Recognition of a bacterial antitoxin by a nanobody

The target was a bacterial antitoxin, or possibly one domain of it, with this sequence: MTTISISQLKMNPSPIIALASDYPIAVENRNKVKAYIVGKQLFEKIISLLEDSLDTKEVKKADFAKGKNFETVARDLGI

The starting binder was a 119-residue nanobody: QVQLQESGGGLVQAGGSLRLSCAASGSTFIFDVMGWYRQAPGKLRELVAAIAISGFALYADSVKGRFTISRDNAKNTVYLQMNSLKAEDTAVYYCNAQREARGREYKYWGQGTQVTVSS

Predicted structure:
Amino acid sequence: MTTISISQLKMNPSPIIALASDYPIAVENRNKVKAYIVGKQLFEKIISLLEDSLDTKEVKKADFAKGKNFETVARDLGI
Amino acid sequence: QVQLQESGGGLVQAGGSLRLSCAASGSTFIFDVMGWYRQAPGKLRELVAAIAISGFALYADSVKGRFTISRDNAKNTVYLQMNSLKAEDTAVYYCNAQREARGREYKYWGQGTQVTVSS
Repeated sequence: MTTISISQLKMNPSPIIALASDYPIAVENRNKVKAYIVGKQLFEKIISLLEDSLDTKEVKKADFAKGKNFETVARDLGI
Repeated sequence: QVQLQESGGGLVQAGGSLRLSCAASGSTFIFDVMGWYRQAPGKLRELVAAIAISGFALYADSVKGRFTISRDNAKNTVYLQMNSLKAEDTAVYYCNAQREARGREYKYWGQGTQVTVSS
């Protein structure tokens, strides 16, 4: 985990945003994490996984009634 | 063509020090961000440290106070001074460089250098 202060973010927004593309960067205030910065690509990936999860849950409800298992569904979600 | 070459890896005793270097070639520009990532067996690649053209440096929480990143913009070279090494620092260390030009972001990776910390 990489943690920055609000002061570091204020003084260095561009390099922090560039580095957030692959991993979230935690922002702290008074030694407590208050927020996370996520880059565009990481955020879009998270949203895509959530959308796939919603679609898979509809199929999973039908497949569960027919006896499909959790590990198959988890593979489809990319977990 | 841009190429990144790491050097300075090797075997070191716990508590020891190593200095990694990464030189860029085939570039006519200075990178906006240069940095070091590492990957241990069975683990995901993680950011270790990065440094902007301005000299602003960012460190993973696990290495703060032990590692120091620096760069020489004239040589397009980034360094990682690793002090107080622990067994947990054992990994392949990869150099990374980033450039933004004309609204596009370009990322480059080195081949990696092994760092092994023995106890």

The site spanned helical, strand and loop residues of the target. The binder's Val33 (CDR1) and Ala50, Ala52, Phe56 and Leu58 (CDR2) gathered around a nonpolar patch that included target Pro15, Ile16 and Leu19. Binder framework residues Asp61 and Lys64 hydrogen-bonded to the target's N-terminal segment, while Lys107 (CDR3) hydrogen-bonded to target Ser21 and formed a salt bridge with Asp22.

All structures and effects on binding described here were computed, not measured. Residues are numbered sequentially along each chain, without an antibody scheme. Each mutant was made from, and compared with, the best binder so far, called the parent.

1. Ala52→Pro/Ser54→Ala altered two CDR2 residues: the alanine lay against target Pro15, and the serine grazed Asn12. The mutant lost to the parent on predicted affinity. It could not be placed reliably on the target, so contacts offered no explanation, although proline may have distorted the loop.

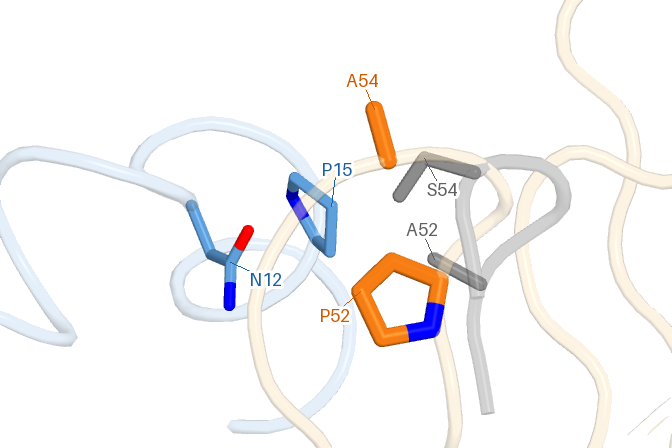
Ala52→Pro/Ser54→Ala beside target Asn12 and Pro15, with old side chains in gray, new ones in orange and target residues in blue. These views use one predicted model apiece and draw its polar contacts as dashes; the text goes by what most predictions agree on, which may be fewer bonds.

2. Phe56→Leu/Ala57→Asn replaced a ring that covered target Gln8, Asn12, Pro15 and Ile16, along with a neighbor that made no lasting contact. With this pair installed, the nanobody was predicted to be an inferior binder. Its position was uncertain, but leucine may have been a poor substitute for the broad aromatic surface.

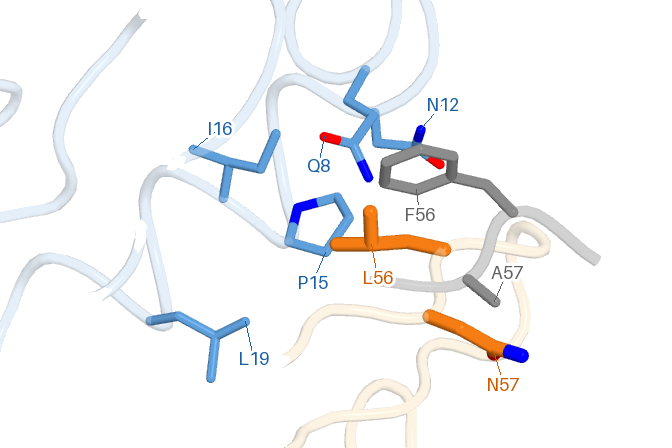
Phe56→Leu/Ala57→Asn with target Gln8, Asn12, Pro15, Ile16 and Leu19.

3. Phe56→Met/Leu58→Ser changed the same ring and a leucine that rested on target Thr2, Ile4 and Leu19. Computed affinity fell sharply, and no dependable binding geometry emerged. Trimming two hydrophobic side chains at once probably left too little to cover the patch.

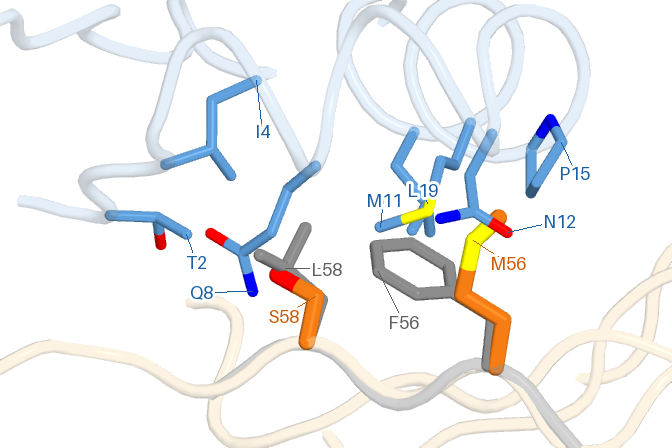
Phe56→Met/Leu58→Ser, overlaid on the parent's pose, with target residues including Thr2, Ile4, Pro15 and Leu19.

4. Ala52→Arg/Phe56→Tyr exchanged two residues that both touched target Pro15. The mutant was predicted to bind much more weakly, and its orientation was unresolved. A long, charged arginine may have crowded the nonpolar surface, though the tyrosine hydroxyl could also have contributed.

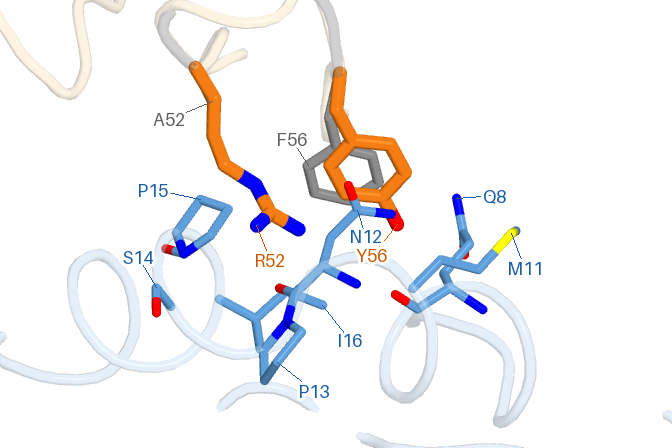
Ala52→Arg/Phe56→Tyr, overlaid on the parent's pose, with target Gln8 and Met11 through Ile16.

5. Gln98→Ser/Glu105→His lay in CDR3, where the glutamine brushed target Ala18 and Leu19 and the glutamate had no steady partner. Modelled affinity increased greatly, and this mutant became the parent. Both new residues hydrogen-bonded to target Asp22, and His105 also leaned on target Ser21 and Gln41. The binder shifted, bringing its Val33, Leu47 and Ala52 against target Ala18, Tyr23 and Leu19, respectively, while its Ala50, Leu58 and Asp61 gave up packing against target Leu19, Ile4 and Thr2. Presenting two donors to a carboxylate while removing a negative charge plausibly explained the gain, although neither substitution was tested alone.

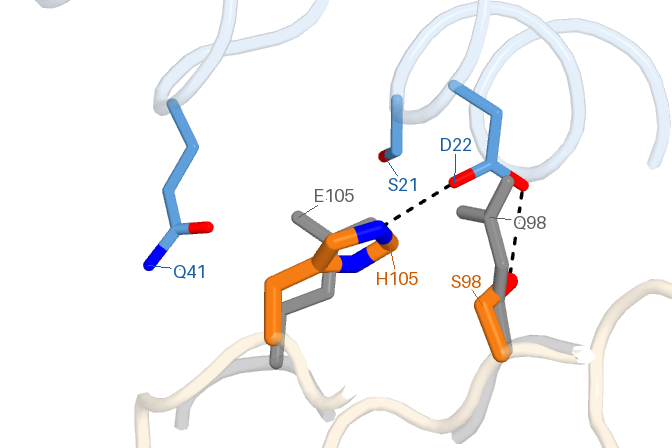
Gln98→Ser/Glu105→His with target Ser21, Asp22 and Gln41, the earlier binder superimposed on the new pose.

6. Ile51→Met/Phe56→Gly replaced an isoleucine at the edge of target Leu19 and the ring that now spanned Asn12, Pro15, Ile16 and Leu19. Against the new parent, the mutant lost heavily on predicted affinity. No trustworthy pose was found, but glycine would be expected to uncover the patch and loosen the loop.

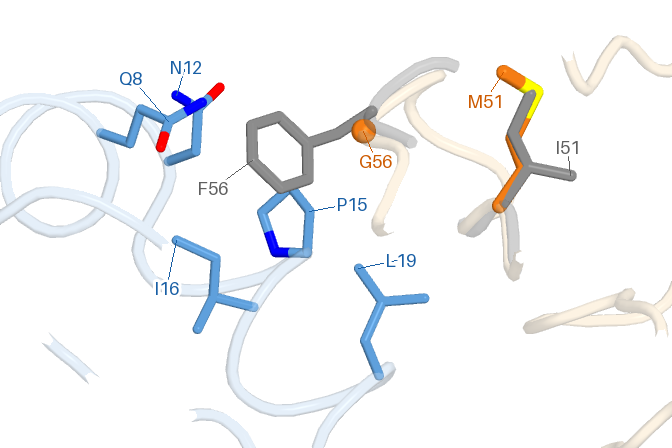
Ile51→Met/Phe56→Gly, overlaid on the parent's pose, with target Gln8, Asn12, Pro15, Ile16 and Leu19.

7. Phe56→Leu/Tyr59→His changed that ring again, together with a tyrosine that skimmed target Met1 and Thr2. The result was a poorer binder in the calculations. Leu56 reached the same target residues as phenylalanine, and His59 remained peripheral. The contacts thus left the loss unexplained, though a branched side chain may have fitted less closely than a flat ring.

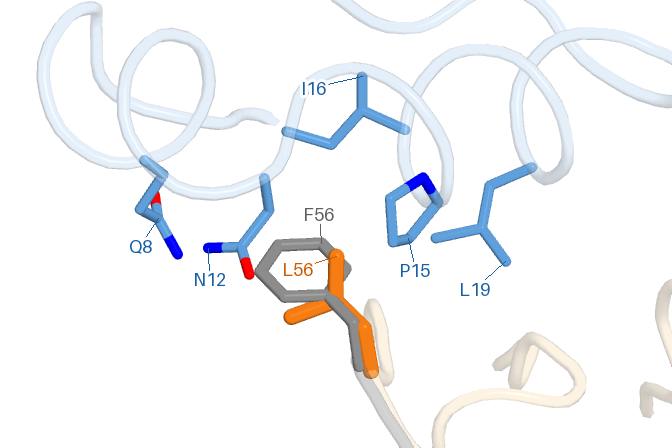
Phe56→Leu with target Gln8, Asn12, Pro15, Ile16 and Leu19.

8. Tyr59→Gln/Ser98→Asp altered the peripheral tyrosine and the serine bonded to target Asp22. Predicted affinity dropped steeply. Asp98 bonded to target Ser21 instead, binder His105 lost its bond to Asp22, and Gln59 only grazed target Thr2. Repulsion between neighboring carboxylates was the likely cause.

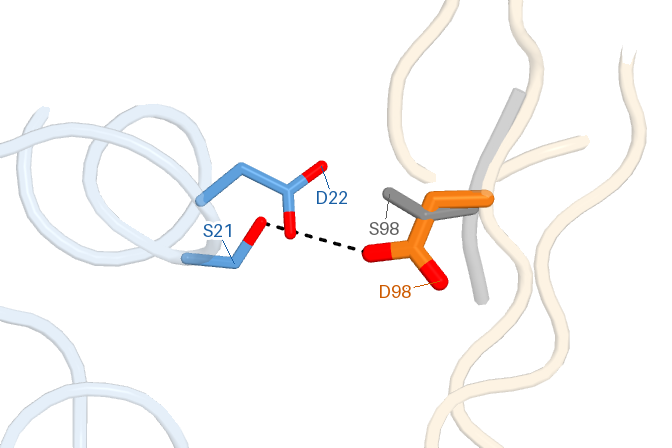
Ser98→Asp with target Ser21 and Asp22.

9. Ala52→Ile/Glu100→Gly replaced an alanine seated on target Pro15 and Leu19 and a CDR3 glutamate that scarcely reached Ser21. The mutant was expected to bind far more weakly, and its placement was uncertain. As with proline and arginine, position 52 may have lacked room, although added flexibility in CDR3 could not be excluded.

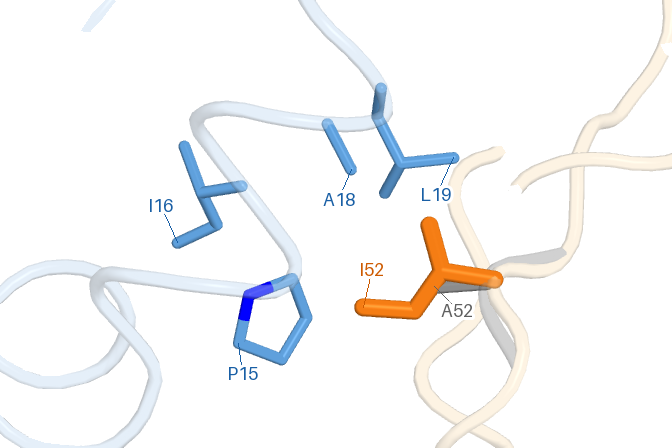
Ala52→Ile, overlaid on the parent's pose, with target Pro15, Ile16, Ala18 and Leu19.

10. Leu58→Glu/Asn96→Arg exchanged a leucine lying against target Thr2, Leu19 and Ile25 and a CDR3 asparagine in slight contact with Asp22. Computed affinity decreased greatly. Yet Glu58 kept those neighbors and hydrogen-bonded to target Thr2, while Arg96 formed a salt bridge with target Asp22. The cost of burying charge, particularly beside the target's Leu19 and Ile25, may have outweighed the new bonds.

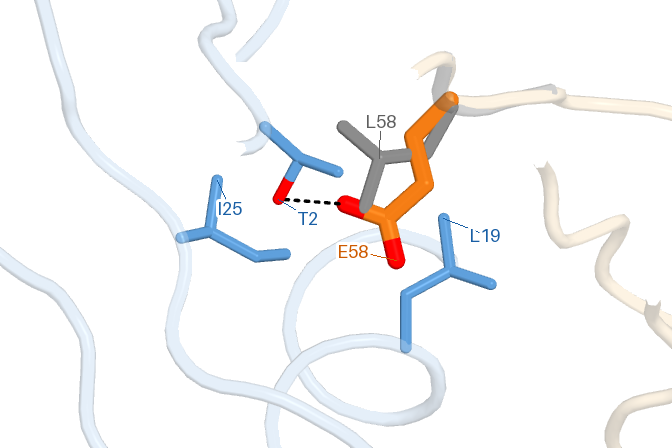
Leu58→Glu with target Thr2, Leu19 and Ile25, the earlier binder superimposed on the new pose.

11. Leu58→Val/Tyr59→Gly changed the same leucine and the tyrosine bordering target Met1 and Thr2. The mutant roughly tied on predicted affinity, and the parent was retained. Val58 still met target Thr2 and Leu19, though no longer Ile25. A smaller hydrophobic residue apparently sufficed, and the tyrosine ring seemed dispensable.

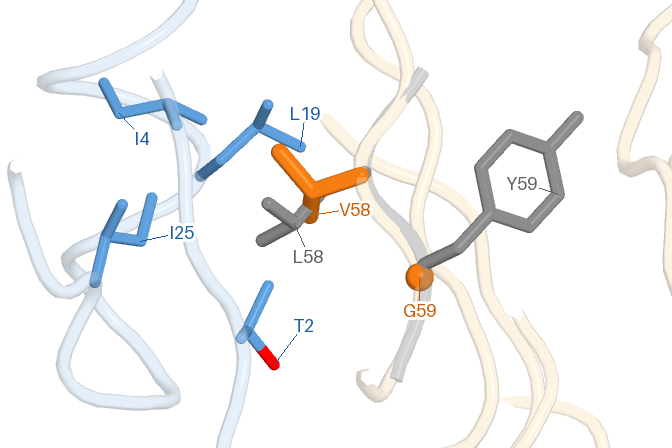
Leu58→Val/Tyr59→Gly with target Thr2, Ile4, Leu19 and Ile25.

12. Val33→Asn/Ser98→His replaced a valine resting on target Ala18 and Leu19 and the serine partnering Asp22. With both installed, the nanobody was modelled as an inferior binder. Asn33 hydrogen-bonded to the backbone of target Ala18 and stayed against Leu19, His98 bonded to target Asp22, and binder Leu44 and Arg45 picked up target Arg75. These contacts did not explain the decline, though histidine may have been too bulky for position 98.

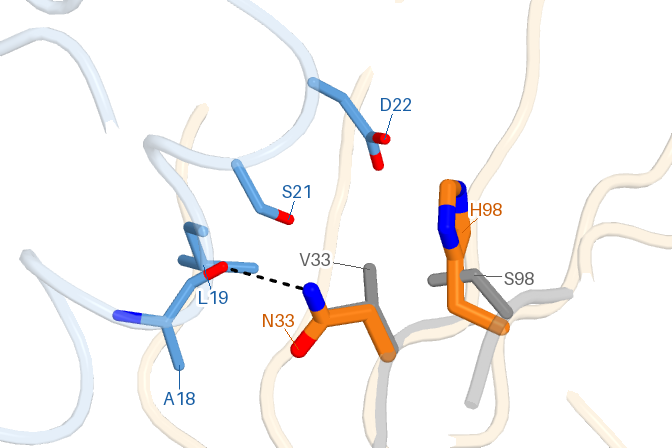
Val33→Asn/Ser98→His with target Ala18, Leu19, Ser21 and Asp22, the earlier binder superimposed on the new pose.

13. Phe56→Leu/Glu100→Asn altered the ring over the nonpolar patch and the glutamate near target Ser21. Predicted affinity fell. Leu56 kept the ring's partners, but binder Asp61 and Lys64 each lost hydrogen bonding to target Thr3. Leucine at 56 had now fared worse alongside three different substitutions, which suggested a preference for phenylalanine.

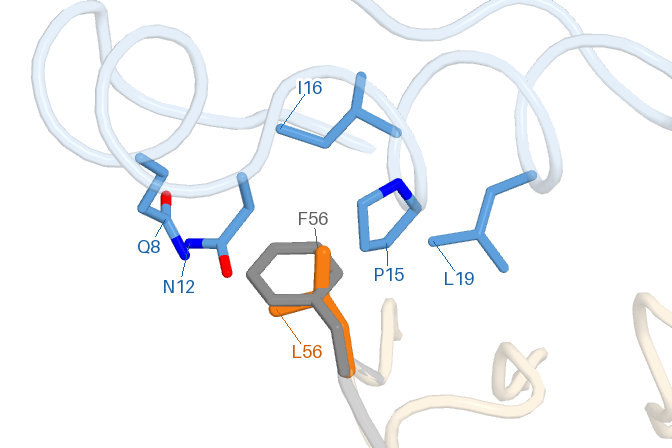
Phe56→Leu beside target Gln8, Asn12, Pro15, Ile16 and Leu19.

14. Tyr59→Ser/Ser98→Lys changed the tyrosine by the target's N terminus and the serine bonded to its Asp22. The mutant was computed to bind more weakly. Lys98 made a salt bridge with that aspartate, but binder His105 lost its bond to it. Complementary charge on a long side chain apparently could not replace the compact serine and histidine arrangement.

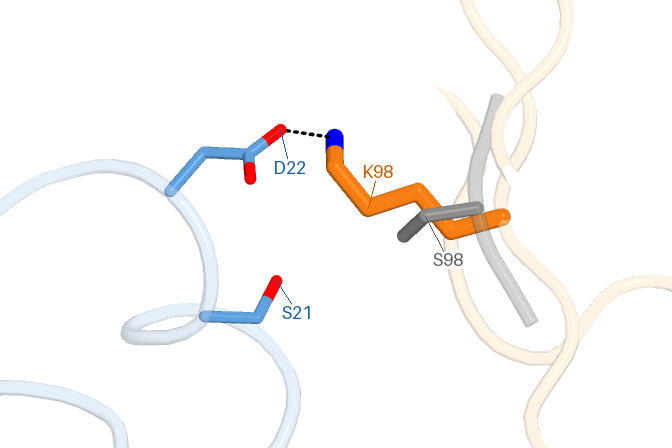
Ser98→Lys with target Ser21 and Asp22.

15. Ser54→Asp/His105→Glu replaced a serine just touching target Pro15 and the histidine that engaged Ser21, Asp22 and Gln41. Modelled affinity decreased relative to the parent. Asp54 settled against target Pro15, and Glu105 hydrogen-bonded to target Ser21, but binder Ser98 and Tyr37 lost their contacts with target Asp22 and Tyr23, respectively. Restoring the acid at 105 probably disrupted the network around the target's aspartate.

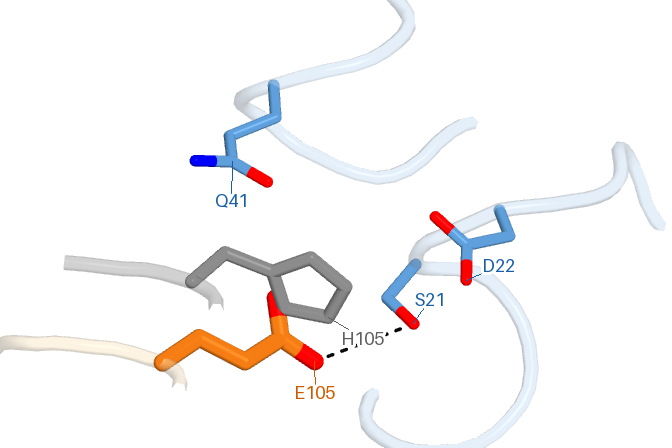
His105→Glu with target Ser21, Asp22 and Gln41.

16. Val33→Asn/Ile51→Val exchanged the valine on target Ala18 and Leu19 and the isoleucine that grazed Leu19. The mutant won on predicted affinity and replaced the parent. Asn33 again bonded to the backbone of target Ala18 and lay against Leu19, but now also hydrogen-bonded to Asp22. Val51 stayed marginal, and binder Leu47 gained contact with target Thr2. Comparison with mutant 12 suggested that asparagine helped when serine occupied position 98, although a contribution from Val51 remained possible.

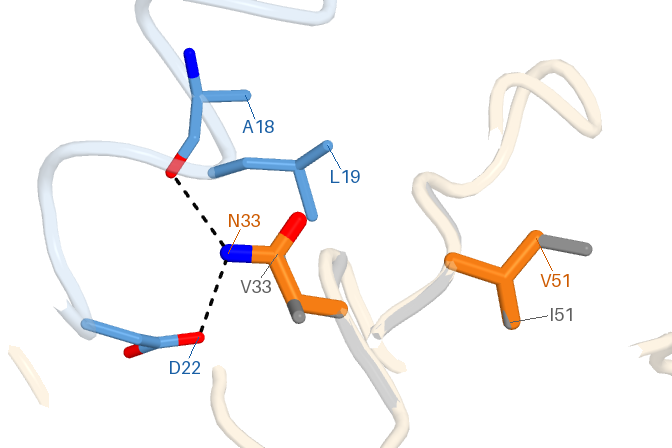
Val33→Asn/Ile51→Val with target Ala18, Leu19 and Asp22, the earlier binder superimposed on the new pose.

The best design was mutant 16, which carried Val33→Asn/Ile51→Val/Gln98→Ser/Glu105→His. It was predicted to bind far better than the starting nanobody, through an interface modelled with moderate confidence. Its sequence was: QVQLQESGGGLVQAGGSLRLSCAASGSTFIFDNMGWYRQAPGKLRELVAAVAISGFALYADSVKGRFTISRDNAKNTVYLQMNSLKAEDTAVYYCNASREARGRHYKYWGQGTQVTVSS

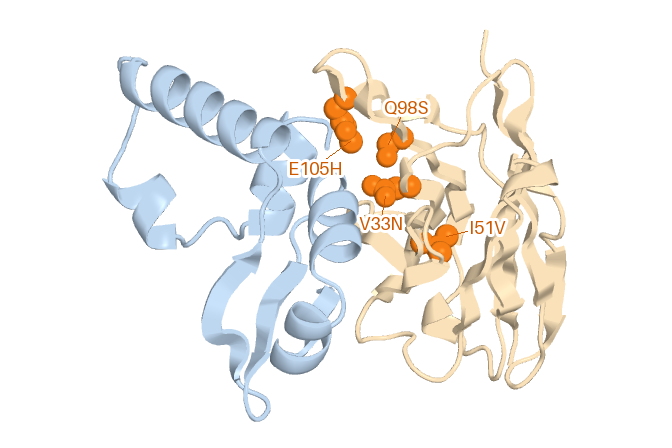
The final complex, with the target in pale blue, the binder in pale orange and side chains that differ from the start as orange spheres.

Overall, the predictions favored a binder that covered the target's Pro15, Ile16 and Leu19 with nonpolar side chains: a small alanine at 52, phenylalanine at 56, and leucine or valine at 58. They also favored surrounding target Asp22 with hydrogen-bond donors, here binder Asn33, Ser98 and His105. Framework contacts, never varied, completed the interface, with binder Tyr37 and Leu47 against target Tyr23, and binder Asp61 and Lys64 at the target's N terminus. Because substitutions came in pairs, the preferences at individual positions remained inferences. Within that limit, the predictions argued against bulk or proline at binder position 52, loss of the ring at 56, polar residues at 58, large residues at 98, and acids at 98 or 105. Adding a salt bridge to target Asp22 was not enough when the nonpolar patch or the existing donors were disturbed.